How does a small protein grip a surface that is largely a greasy sheet, with an exposed strand edge and a scattering of charges? Nonpolar side chains need cover, backbone groups need hydrogen-bond partners, and any polar group that gets buried must be repaid for the water it loses. The surface here belongs to chorismate mutase from Tissierellia, and the binder is a 73-residue miniprotein. All structures and effects on binding below are computed predictions, not laboratory measurements.

Target sequence: MIAIRGAITIENDTKEEVFKASKELIQEIVKRNSIDEKNIISIITTCTKDIRSAYPGPGIRDANIDVPILSMQEMDVEGALNLCIRFILHVDKDIVPKHVYLKKAVGLRPDYKEDN

Starting binder: SQVKRMFRRLYQMFAENGDYELARELGQHLAANLPKEVAELFFTDPEKFIDEFDQMYKNGELAKYNIEVDLPS

The predicted pose of the binder on its target:
Amino acid sequence: MIAIRGAITIENDTKEEVFKASKELIQEIVKRNSIDEKNIISIITTCTKDIRSAYPGPGIRDANIDVPILSMQEMDVEGALNLCIRFILHVDKDIVPKHVYLKKAVGLRPDYKEDN
Amino acid sequence: SQVKRMFRRLYQMFAENGDYELARELGQHLAANLPKEVAELFFTDPEKFIDEFDQMYKNGELAKYNIEVDLPS
Repeated sequence: MIAIRGAITIENDTKEEVFKASKELIQEIVKRNSIDEKNIISIITTCTKDIRSAYPGPGIRDANIDVPILSMQEMDVEGALNLCIRFILHVDKDIVPKHVYLKKAVGLRPDYKEDN
Repeated sequence: SQVKRMFRRLYQMFAENGDYELARELGQHLAANLPKEVAELFFTDPEKFIDEFDQMYKNGELAKYNIEVDLPS
């Protein structure tokens, strides 16, 4: 049993962008890890405080993922990435997790290098 | 209830994997959203936390803490 992490950013805080980004993120996670709905026990989502238009759940459902979803506001840490949606999938499959970071969230990858 | 089962499954996963860093991360998010008294129960009294959280869910009180539970159909 493993945890798979993911993150994606949006440009504007709208329901449409939240749902689209959430769908895109969950679809990439399941694709890259070769898992399906039955392997997913639950999903925890967080959004940064500047995302107030919607929860990610409807976007995940639109990808035909029908599992328990717990959604919360991300802990407010100074200097953290803005307009960010994060997932933690709890997966009942014995695989090496492939974490997925999309859009501006690519900088959160452990092996990512970016000049500042 | 489905909420209680979800959290019991999560606690079981943390124990089976020894992944207390994942549990700590979830606890930090809970503490950022819930009253401190309730959030502290997540680590100190899991069964009481589960009962309190389930009651808040049934009473429709989670939304005022920016928490949503979206259960499968």

The binder lays its first two helices across the target and pairs a short strand with target Ile69 and Ser71. Each variant is made from the template, the best design so far, and compared with it. Mutated residues are always the binder's, and the partners they touch are the target's.

Q: His29, in the second helix, lies against target Thr46, Met72 and Glu74, while Ala15 has no steady partner. What comes of leucine in place of His29 and lysine in place of Ala15?

A: The variant ranks higher and becomes the template. Leu29 keeps Thr46 and Met72 but leaves Glu74, and Lys15 finds no partner. Leucine plausibly suits this mostly nonpolar patch better than a polar ring, though neither mutation is tried alone.

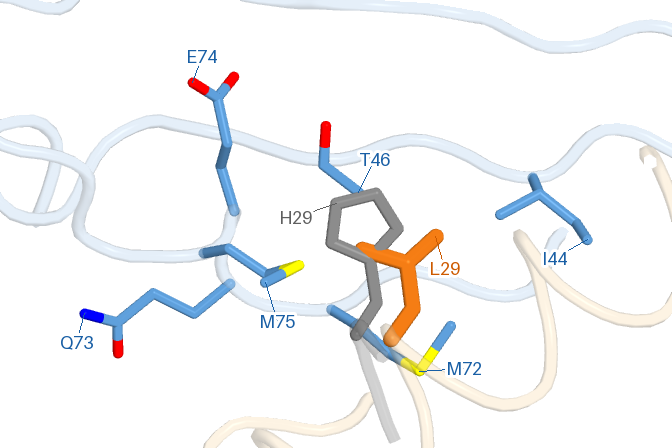
Leucine in place of His29 near target Thr46, Met72 and Glu74, with the old side chain gray, the new one orange and target residues blue. Each close-up shows one of several predicted models, with close polar atoms joined by dashes; only those that persist from model to model count as bonds in the text.

Q: Met13, in the first helix, reaches target Met1, Ile41 and His90. What about alanine in place of Met13?

A: This is expected to be a stronger binder, and it is carried forward. Ala13 touches only Met1, but binder Leu10 now meets Ile41. Perhaps the smaller side chain lets the helix settle more comfortably.

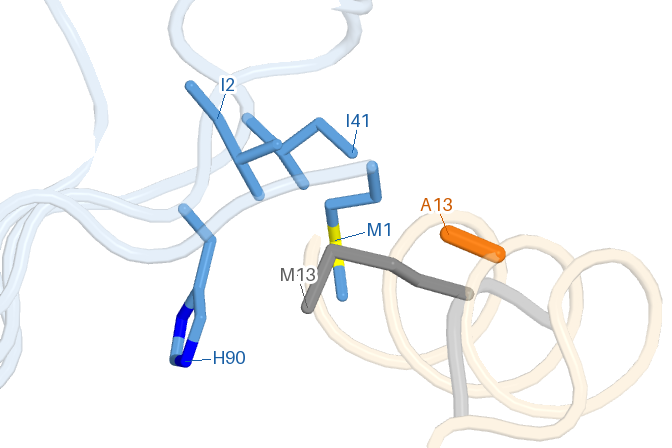
Alanine in place of Met13, with target Met1, Ile41 and His90.

Q: Asn33 rests on target Met72 and hydrogen-bonds to the Gln73 backbone; the backbone of Leu71 bonds to target Arg61. How do glutamine in place of Asn33 and arginine in place of Leu71 fare?

A: They are expected to hurt, so the template stays. Both bonds survive, yet binder Asn17 loses target Met1 and binder Glu25 loses Ile88. The local contacts do not explain the result.

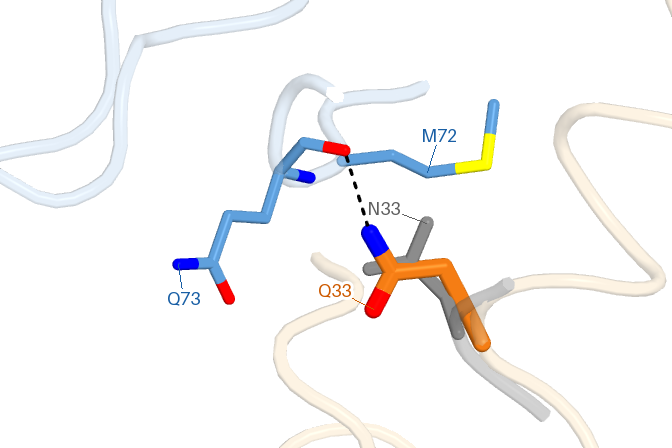
Glutamine in place of Asn33, with target Met72 and Gln73.

Q: Phe14, in the first helix, leans on target Met1. What happens with histidine in place of Phe14?

A: The variant ranks lower. His14 has no steady contact, which suggests that Met1 prefers a nonpolar neighbor to a polar ring.

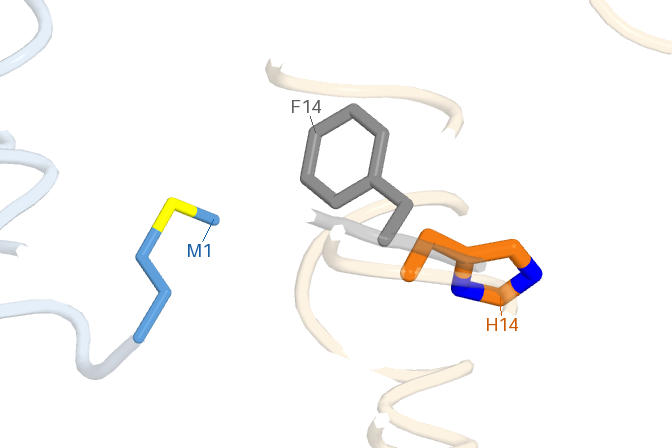
Histidine in place of Phe14, with target Met1.

Q: Ile67, just before the binder's strand, touches target Met72. What does methionine in place of Ile67 do?

A: The ranking barely moves, and the template is kept. Met67 still reaches Met72, although binder Leu30 no longer does. Either hydrophobic side chain seems adequate.

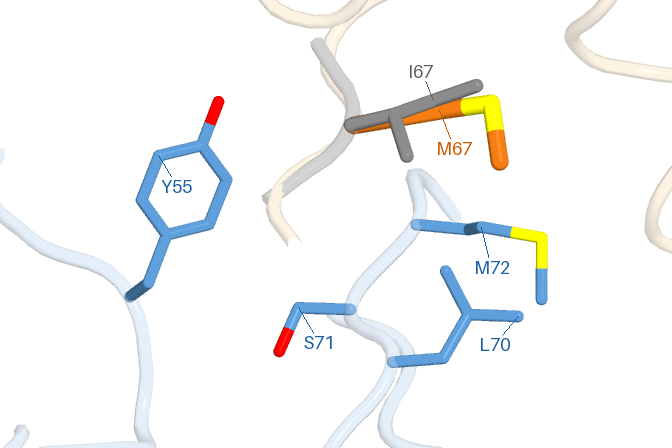
Methionine in place of Ile67, with target Leu70 and Met72.

Q: Pro72, in the binder's tail, sits on target Asp66, Val67 and Pro68; Asp19, between the first two helices, grazes target Met1. What follows from asparagine in place of Pro72 and serine in place of Asp19?

A: A weaker binder is expected. Ser19 still grazes Met1, while Asn72 only brushes Arg61 and Asp66. Binder Leu71 and Ser73 lose backbone hydrogen bonds to those same residues, so a loosened tail is the likelier cause.

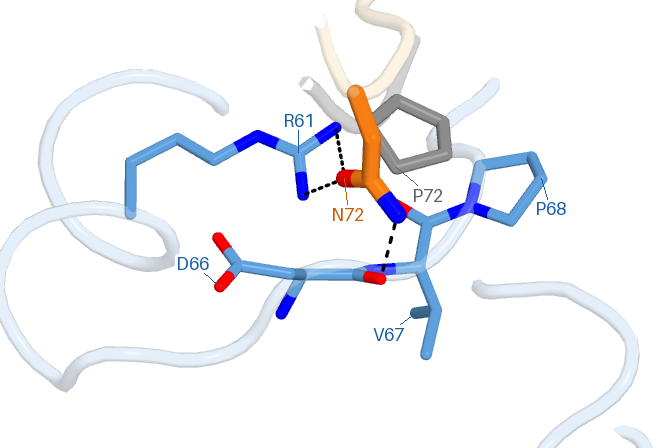
Asparagine in place of Pro72, with target Arg61, Asp66, Val67 and Pro68.

Q: Asp19 and Ala32 make only glancing contact, with target Met1 and Met75 respectively, and Arg24 and Lys58 have no steady partners. What about alanine in place of Asp19, glutamine in place of Arg24, asparagine in place of Ala32 and arginine in place of Lys58?

A: The set is expected to help, and all four enter the template. Ala19 settles against Met1, while Asn32 lies on Met75 and hydrogen-bonds to the Gln73 backbone. Gln24 and Arg58 stay clear of the target. Binder Phe14 also gains His90, and binder Asn33 and Asn66 pack against Gln73. Both ends of the second helix look better anchored, but the credit cannot be divided.

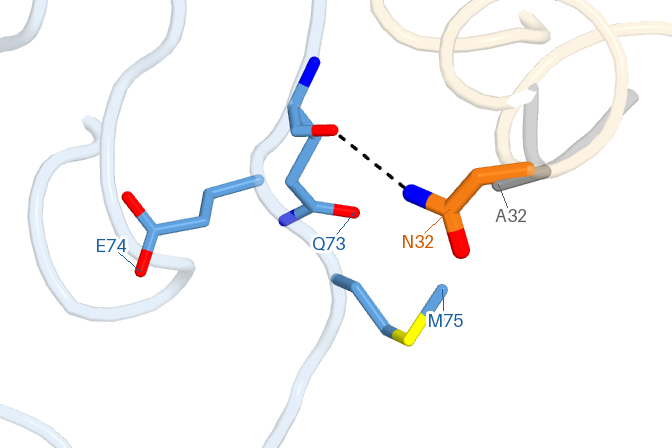
Asparagine in place of Ala32, with target Gln73 and Met75.

Q: Leu26, midway along the second helix, covers target Ile44. Glu68 touches target Tyr55 and pairs its backbone with Ser71. How do tryptophan in place of Leu26 and tyrosine in place of Glu68 perform?

A: This variant ranks far lower. Tyr68 preserves the old contacts, and Trp26 adds Leu70 and His90, even hydrogen-bonding to the latter. However, binder Leu10, Phe14 and Ala19 each lose a partner. The bulky indole may push its neighbors out of position; extra contacts need not mean a better fit.

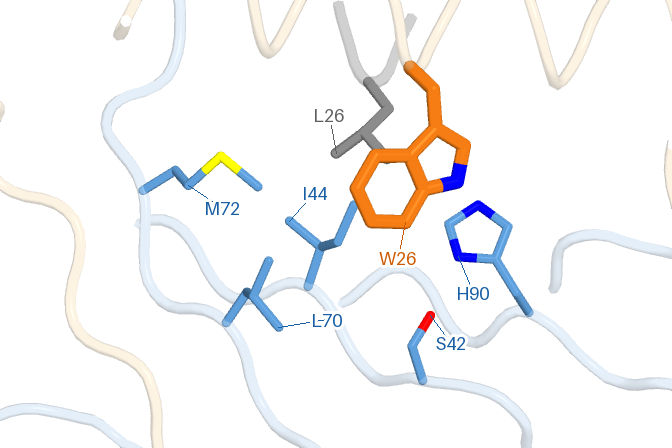
Tryptophan in place of Leu26, with target Ile44, Leu70 and His90.

Q: Arg9 lies on target Ile41 and bonds to the Lys38 backbone, and Ala13 touches Met1. Glu25 forms a salt bridge with target Arg5 and touches Ile88, while Pro72 covers the Asp66 to Pro68 loop. What results from asparagine in place of Arg9, glutamate in place of Ala13, valine in place of Glu25 and valine in place of Pro72?

A: A much weaker binder is expected. Glu13 and Val72 keep the old contacts, but Asn9 and Val25 only skim the surface, and binder Leu10 leaves Ile41 and Ser42. Losing the salt bridge and placing a charge beside Met1 are both plausible costs.

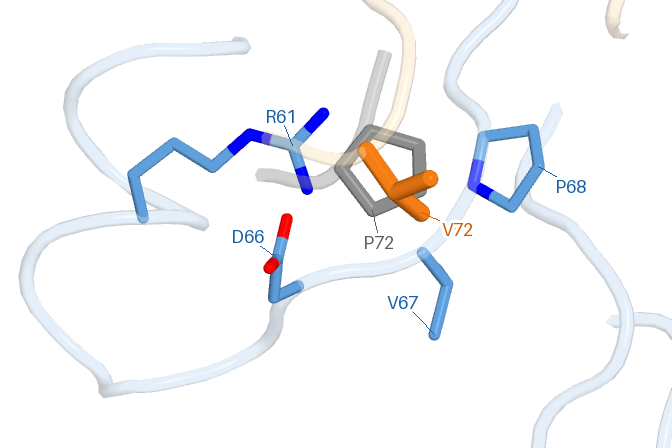
Valine in place of Pro72, with target Asp66, Val67 and Pro68.

Q: Arg9 holds target Lys38 and Ile41, Leu29 meets Thr46 and Met72, Asn66 touches Gln73, and Glu68 engages Tyr55 and Ser71. What of proline in place of Arg9, isoleucine in place of Leu29, histidine in place of Asn66 and arginine in place of Glu68?

A: The variant ranks about level and is not adopted. Pro9 loses the Lys38 bond and only grazes Ile41, while the other substitutes keep their partners. Binder Met6 and Phe7 gain target Leu70, perhaps in compensation. Arg68 probably gets away with reversing the charge because strand pairing uses the backbone.

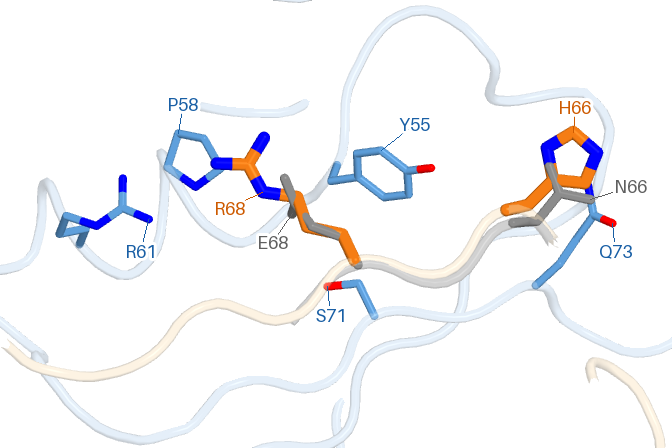
Arginine in place of Glu68 and histidine in place of Asn66, with target Tyr55, Ser71 and Gln73.

Q: Asn17, ending the first helix, touches target Met1 and hydrogen-bonds to its backbone. What about aspartate in place of Asn17?

A: Little change is expected. Asp17 retains both interactions, apparently enough to tolerate the like charge of nearby target Asp92.

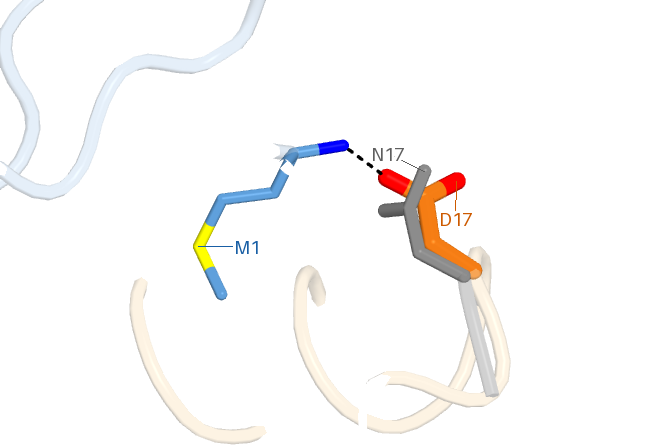
Aspartate in place of Asn17, with target Met1.

Q: Leu22, early in the second helix, contacts target Met1 and Ala3, and Pro72 rests on Asp66, Val67 and Pro68. How do valine in place of Leu22 and glutamate in place of Pro72 compare?

A: They rank roughly even with the template. Both keep the old partners, which suggests that the tail can lie against this loop without proline.

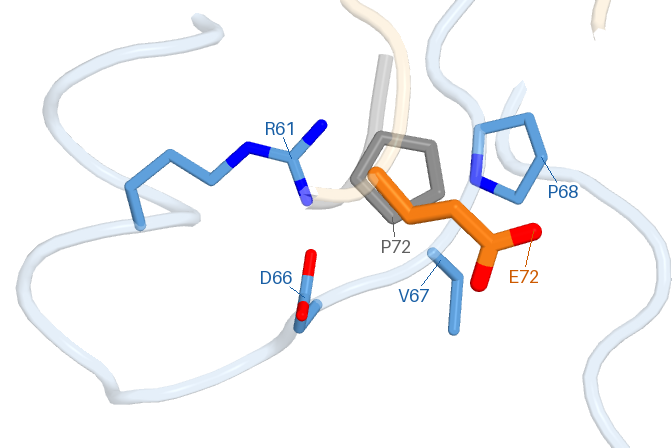
Glutamate in place of Pro72, with target Asp66, Val67 and Pro68.

Q: Asp70 pairs its backbone with target Ile69 and holds Arg61 by a salt bridge and a backbone hydrogen bond. Phe14 touches target Met1 and His90, Leu29 meets Thr46 and Met72, and Glu68 engages Tyr55 and Ser71. What comes of methionine in place of both Phe14 and Asp70, isoleucine in place of Leu29 and aspartate in place of Glu68?

A: Predicted binding is essentially unchanged. Met14 keeps Met1, and Ile29 and Asp68 keep their partners. Met70 gives up the salt bridge but retains the backbone bonds and packs against Gly57, Pro58 and Arg61, which may make up the difference.

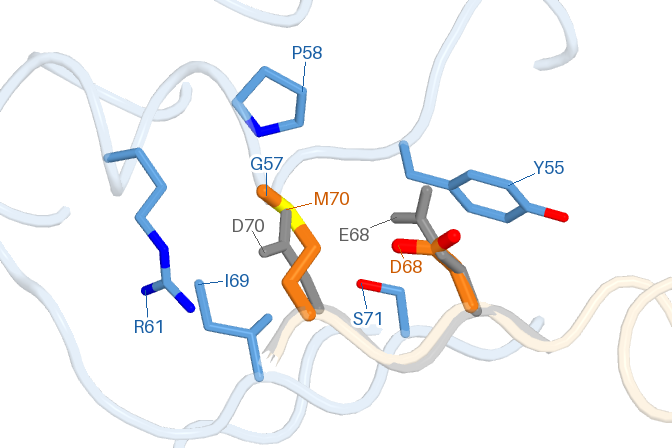
Methionine in place of Asp70 and aspartate in place of Glu68, with target Tyr55, Pro58, Arg61 and Ile69.

Q: Leu22 touches target Met1 and Ala3. What happens with asparagine in place of Leu22?

A: It is expected neither to help nor to hurt. Asn22 keeps Met1 and loses Ala3, so that contact seems to contribute little.

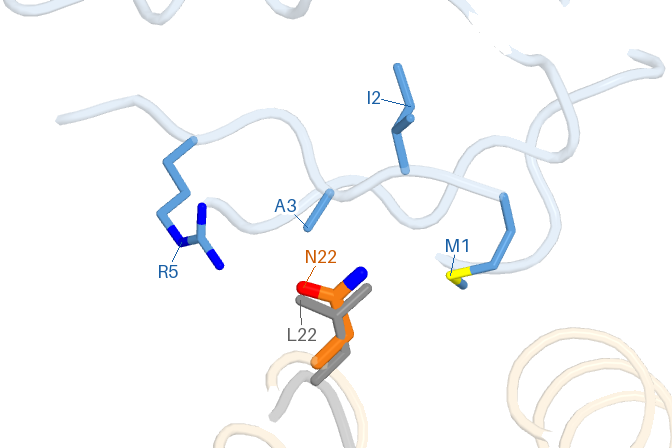
Asparagine in place of Leu22, with target Met1 and Ala3.

Q: Leu10 sits among target Ile41, Ser42 and His90, and Asn17 bonds to the Met1 backbone. What about phenylalanine in place of Leu10 and leucine in place of Asn17?

A: The pair ranks lower. Phe10 trades Ile41 for Ile44, and Leu17 touches Met1 but cannot hydrogen-bond through its side chain. Binder Phe14 and Ala19 also leave Met1. Crowding, the lost bond or both could unseat the first helix.

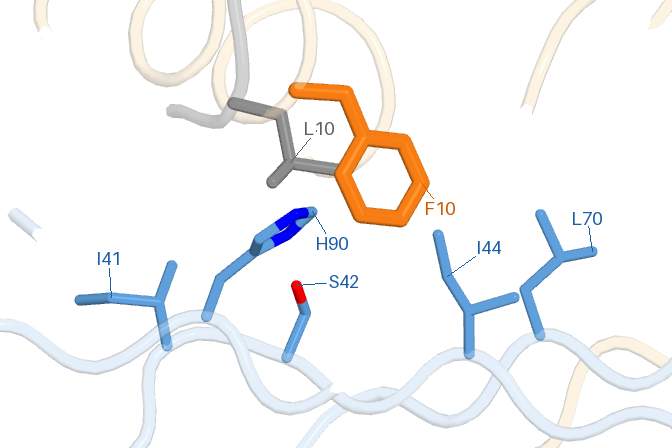
Phenylalanine in place of Leu10, with target Ile41, Ser42, Ile44 and His90.

Q: Glu25 and Asp70 form salt bridges with target Arg5 and Arg61, respectively. How do tryptophan in place of Glu25 and glutamate in place of Asp70 fare?

A: They are expected to hurt badly. Glu70 keeps its salt bridge and strand pairing, though not the backbone bond to Arg61. Trp25 lies on Ile44 and Ile88, abandoning Arg5. Both variants that remove Glu25 rank far lower, which points to its salt bridge, although neither isolates it.

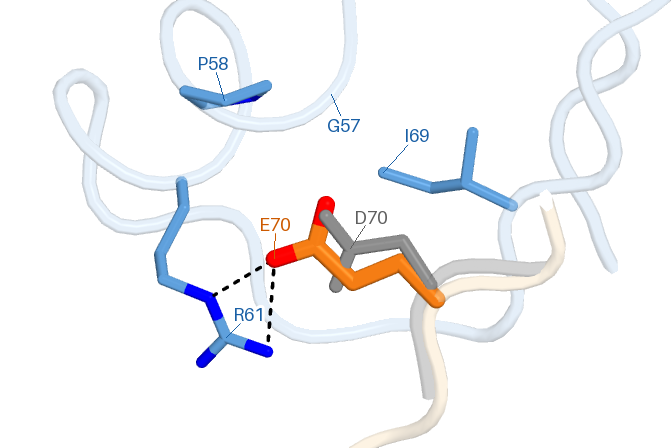
Glutamate in place of Asp70, with target Arg61 and Ile69.

Q: Met6, early in the first helix, touches target Ser42 and Pro68. What does arginine in place of Met6 do?

A: The ranking is much the same. Arg6 keeps only Pro68, and binder Leu10 loses Ile41 and Ser42. Arginine's long stem may stand in for methionine, but the contacts do not explain why those losses cost so little.

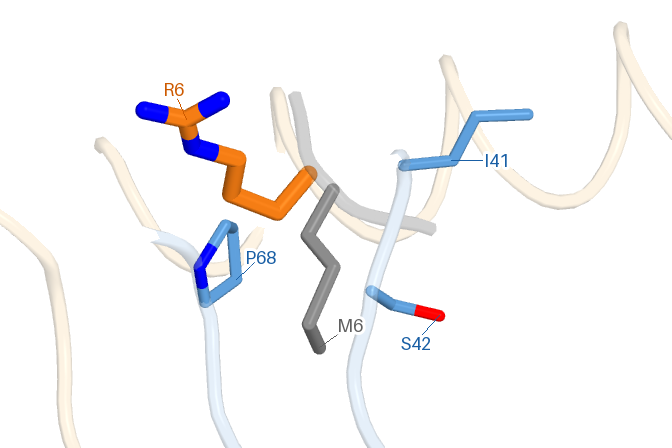
Arginine in place of Met6, with target Ser42 and Pro68.

Q: Asn17 and Asn33 bond to the backbones of target Met1 and Gln73, respectively. Asn66 touches Gln73, and Pro72 covers the Asp66 to Pro68 loop. What follows from glutamine in place of both Asn17 and Asn33, glycine in place of Asn66 and serine in place of Pro72?

A: The result is expected to be a weaker binder. Gln17 keeps its bond and adds one to target Asp92, but Gln33 loses Gln73, Gly66 only brushes the surface, and Ser72 leaves Pro68. These scattered losses probably outweigh the new bond.

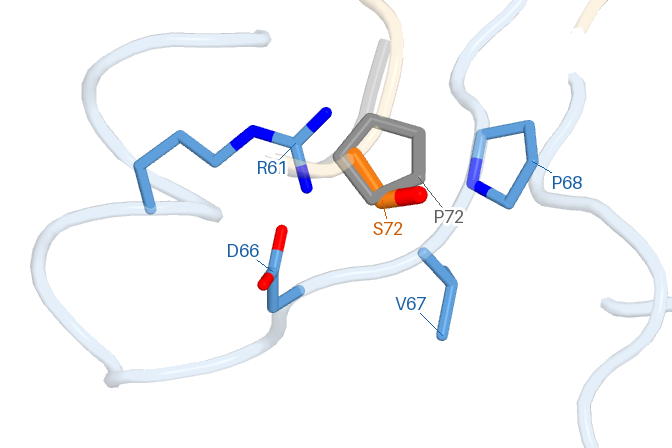
Serine in place of Pro72, with target Asp66, Val67 and Pro68.

Q: In the binder's strand, Glu68 engages target Tyr55 and Ser71, while Val69 grazes target Ile69 and Leu70. What about aspartate in place of Glu68 and isoleucine in place of Val69?

A: The variant ties with the template, which stays. Both positions contact the target as before, consistent with a strand held mainly by its backbone.

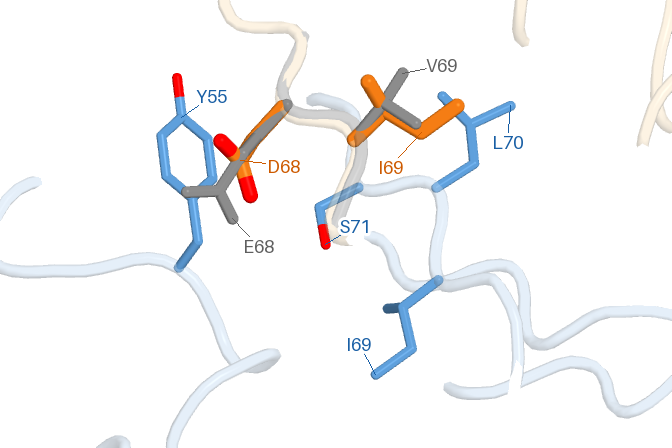
Aspartate in place of Glu68 and isoleucine in place of Val69, with target Tyr55, Ile69, Leu70 and Ser71.

The best design overall is the seventh variant, which ranks far higher than the start and has a confidently predicted interface. It carries Ala13, Lys15, Ala19, Gln24, Leu29, Asn32 and Arg58.

Final binder: SQVKRMFRRLYQAFKENGAYELAQELGQLLANNLPKEVAELFFTDPEKFIDEFDQMYRNGELAKYNIEVDLPS

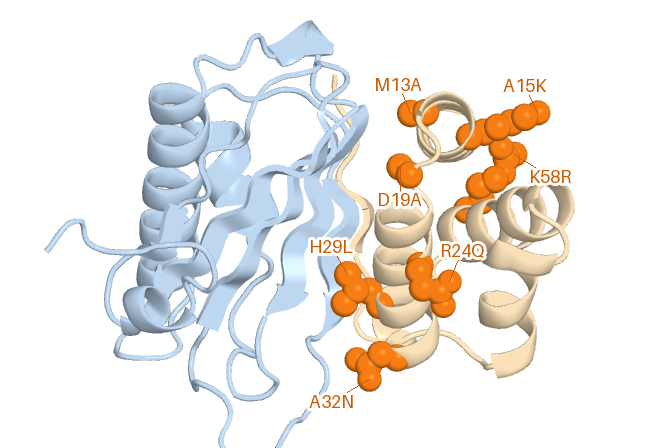
The final complex, with the target pale blue, the binder pale orange and side chains that differ from the start as orange spheres.

For this target, the predictions favor moderately sized nonpolar side chains over the sheet: binder Leu10 at target Ile41 and His90, Leu26 at Ile44, and leucine or isoleucine at position 29 against Thr46 and Met72. Around target Met1, they favor a small residue at binder position 13, a nonpolar one at 14 and a short hydrogen-bonding one at 17. The best design also keeps binder Glu25 opposite target Arg5, and Asn32 and Asn33 on the Gln73 backbone.

The binder's strand should stay paired with target Ile69 and Ser71, though its side chains have latitude, as do binder positions 6 and 22. The tail should remain against target Asp66 to Pro68. The predictions argue against histidine at binder position 14 and, less certainly because these mutations come in groups, against large aromatics at 10 or 26, glutamine at 33 and the loss of the acid at 25.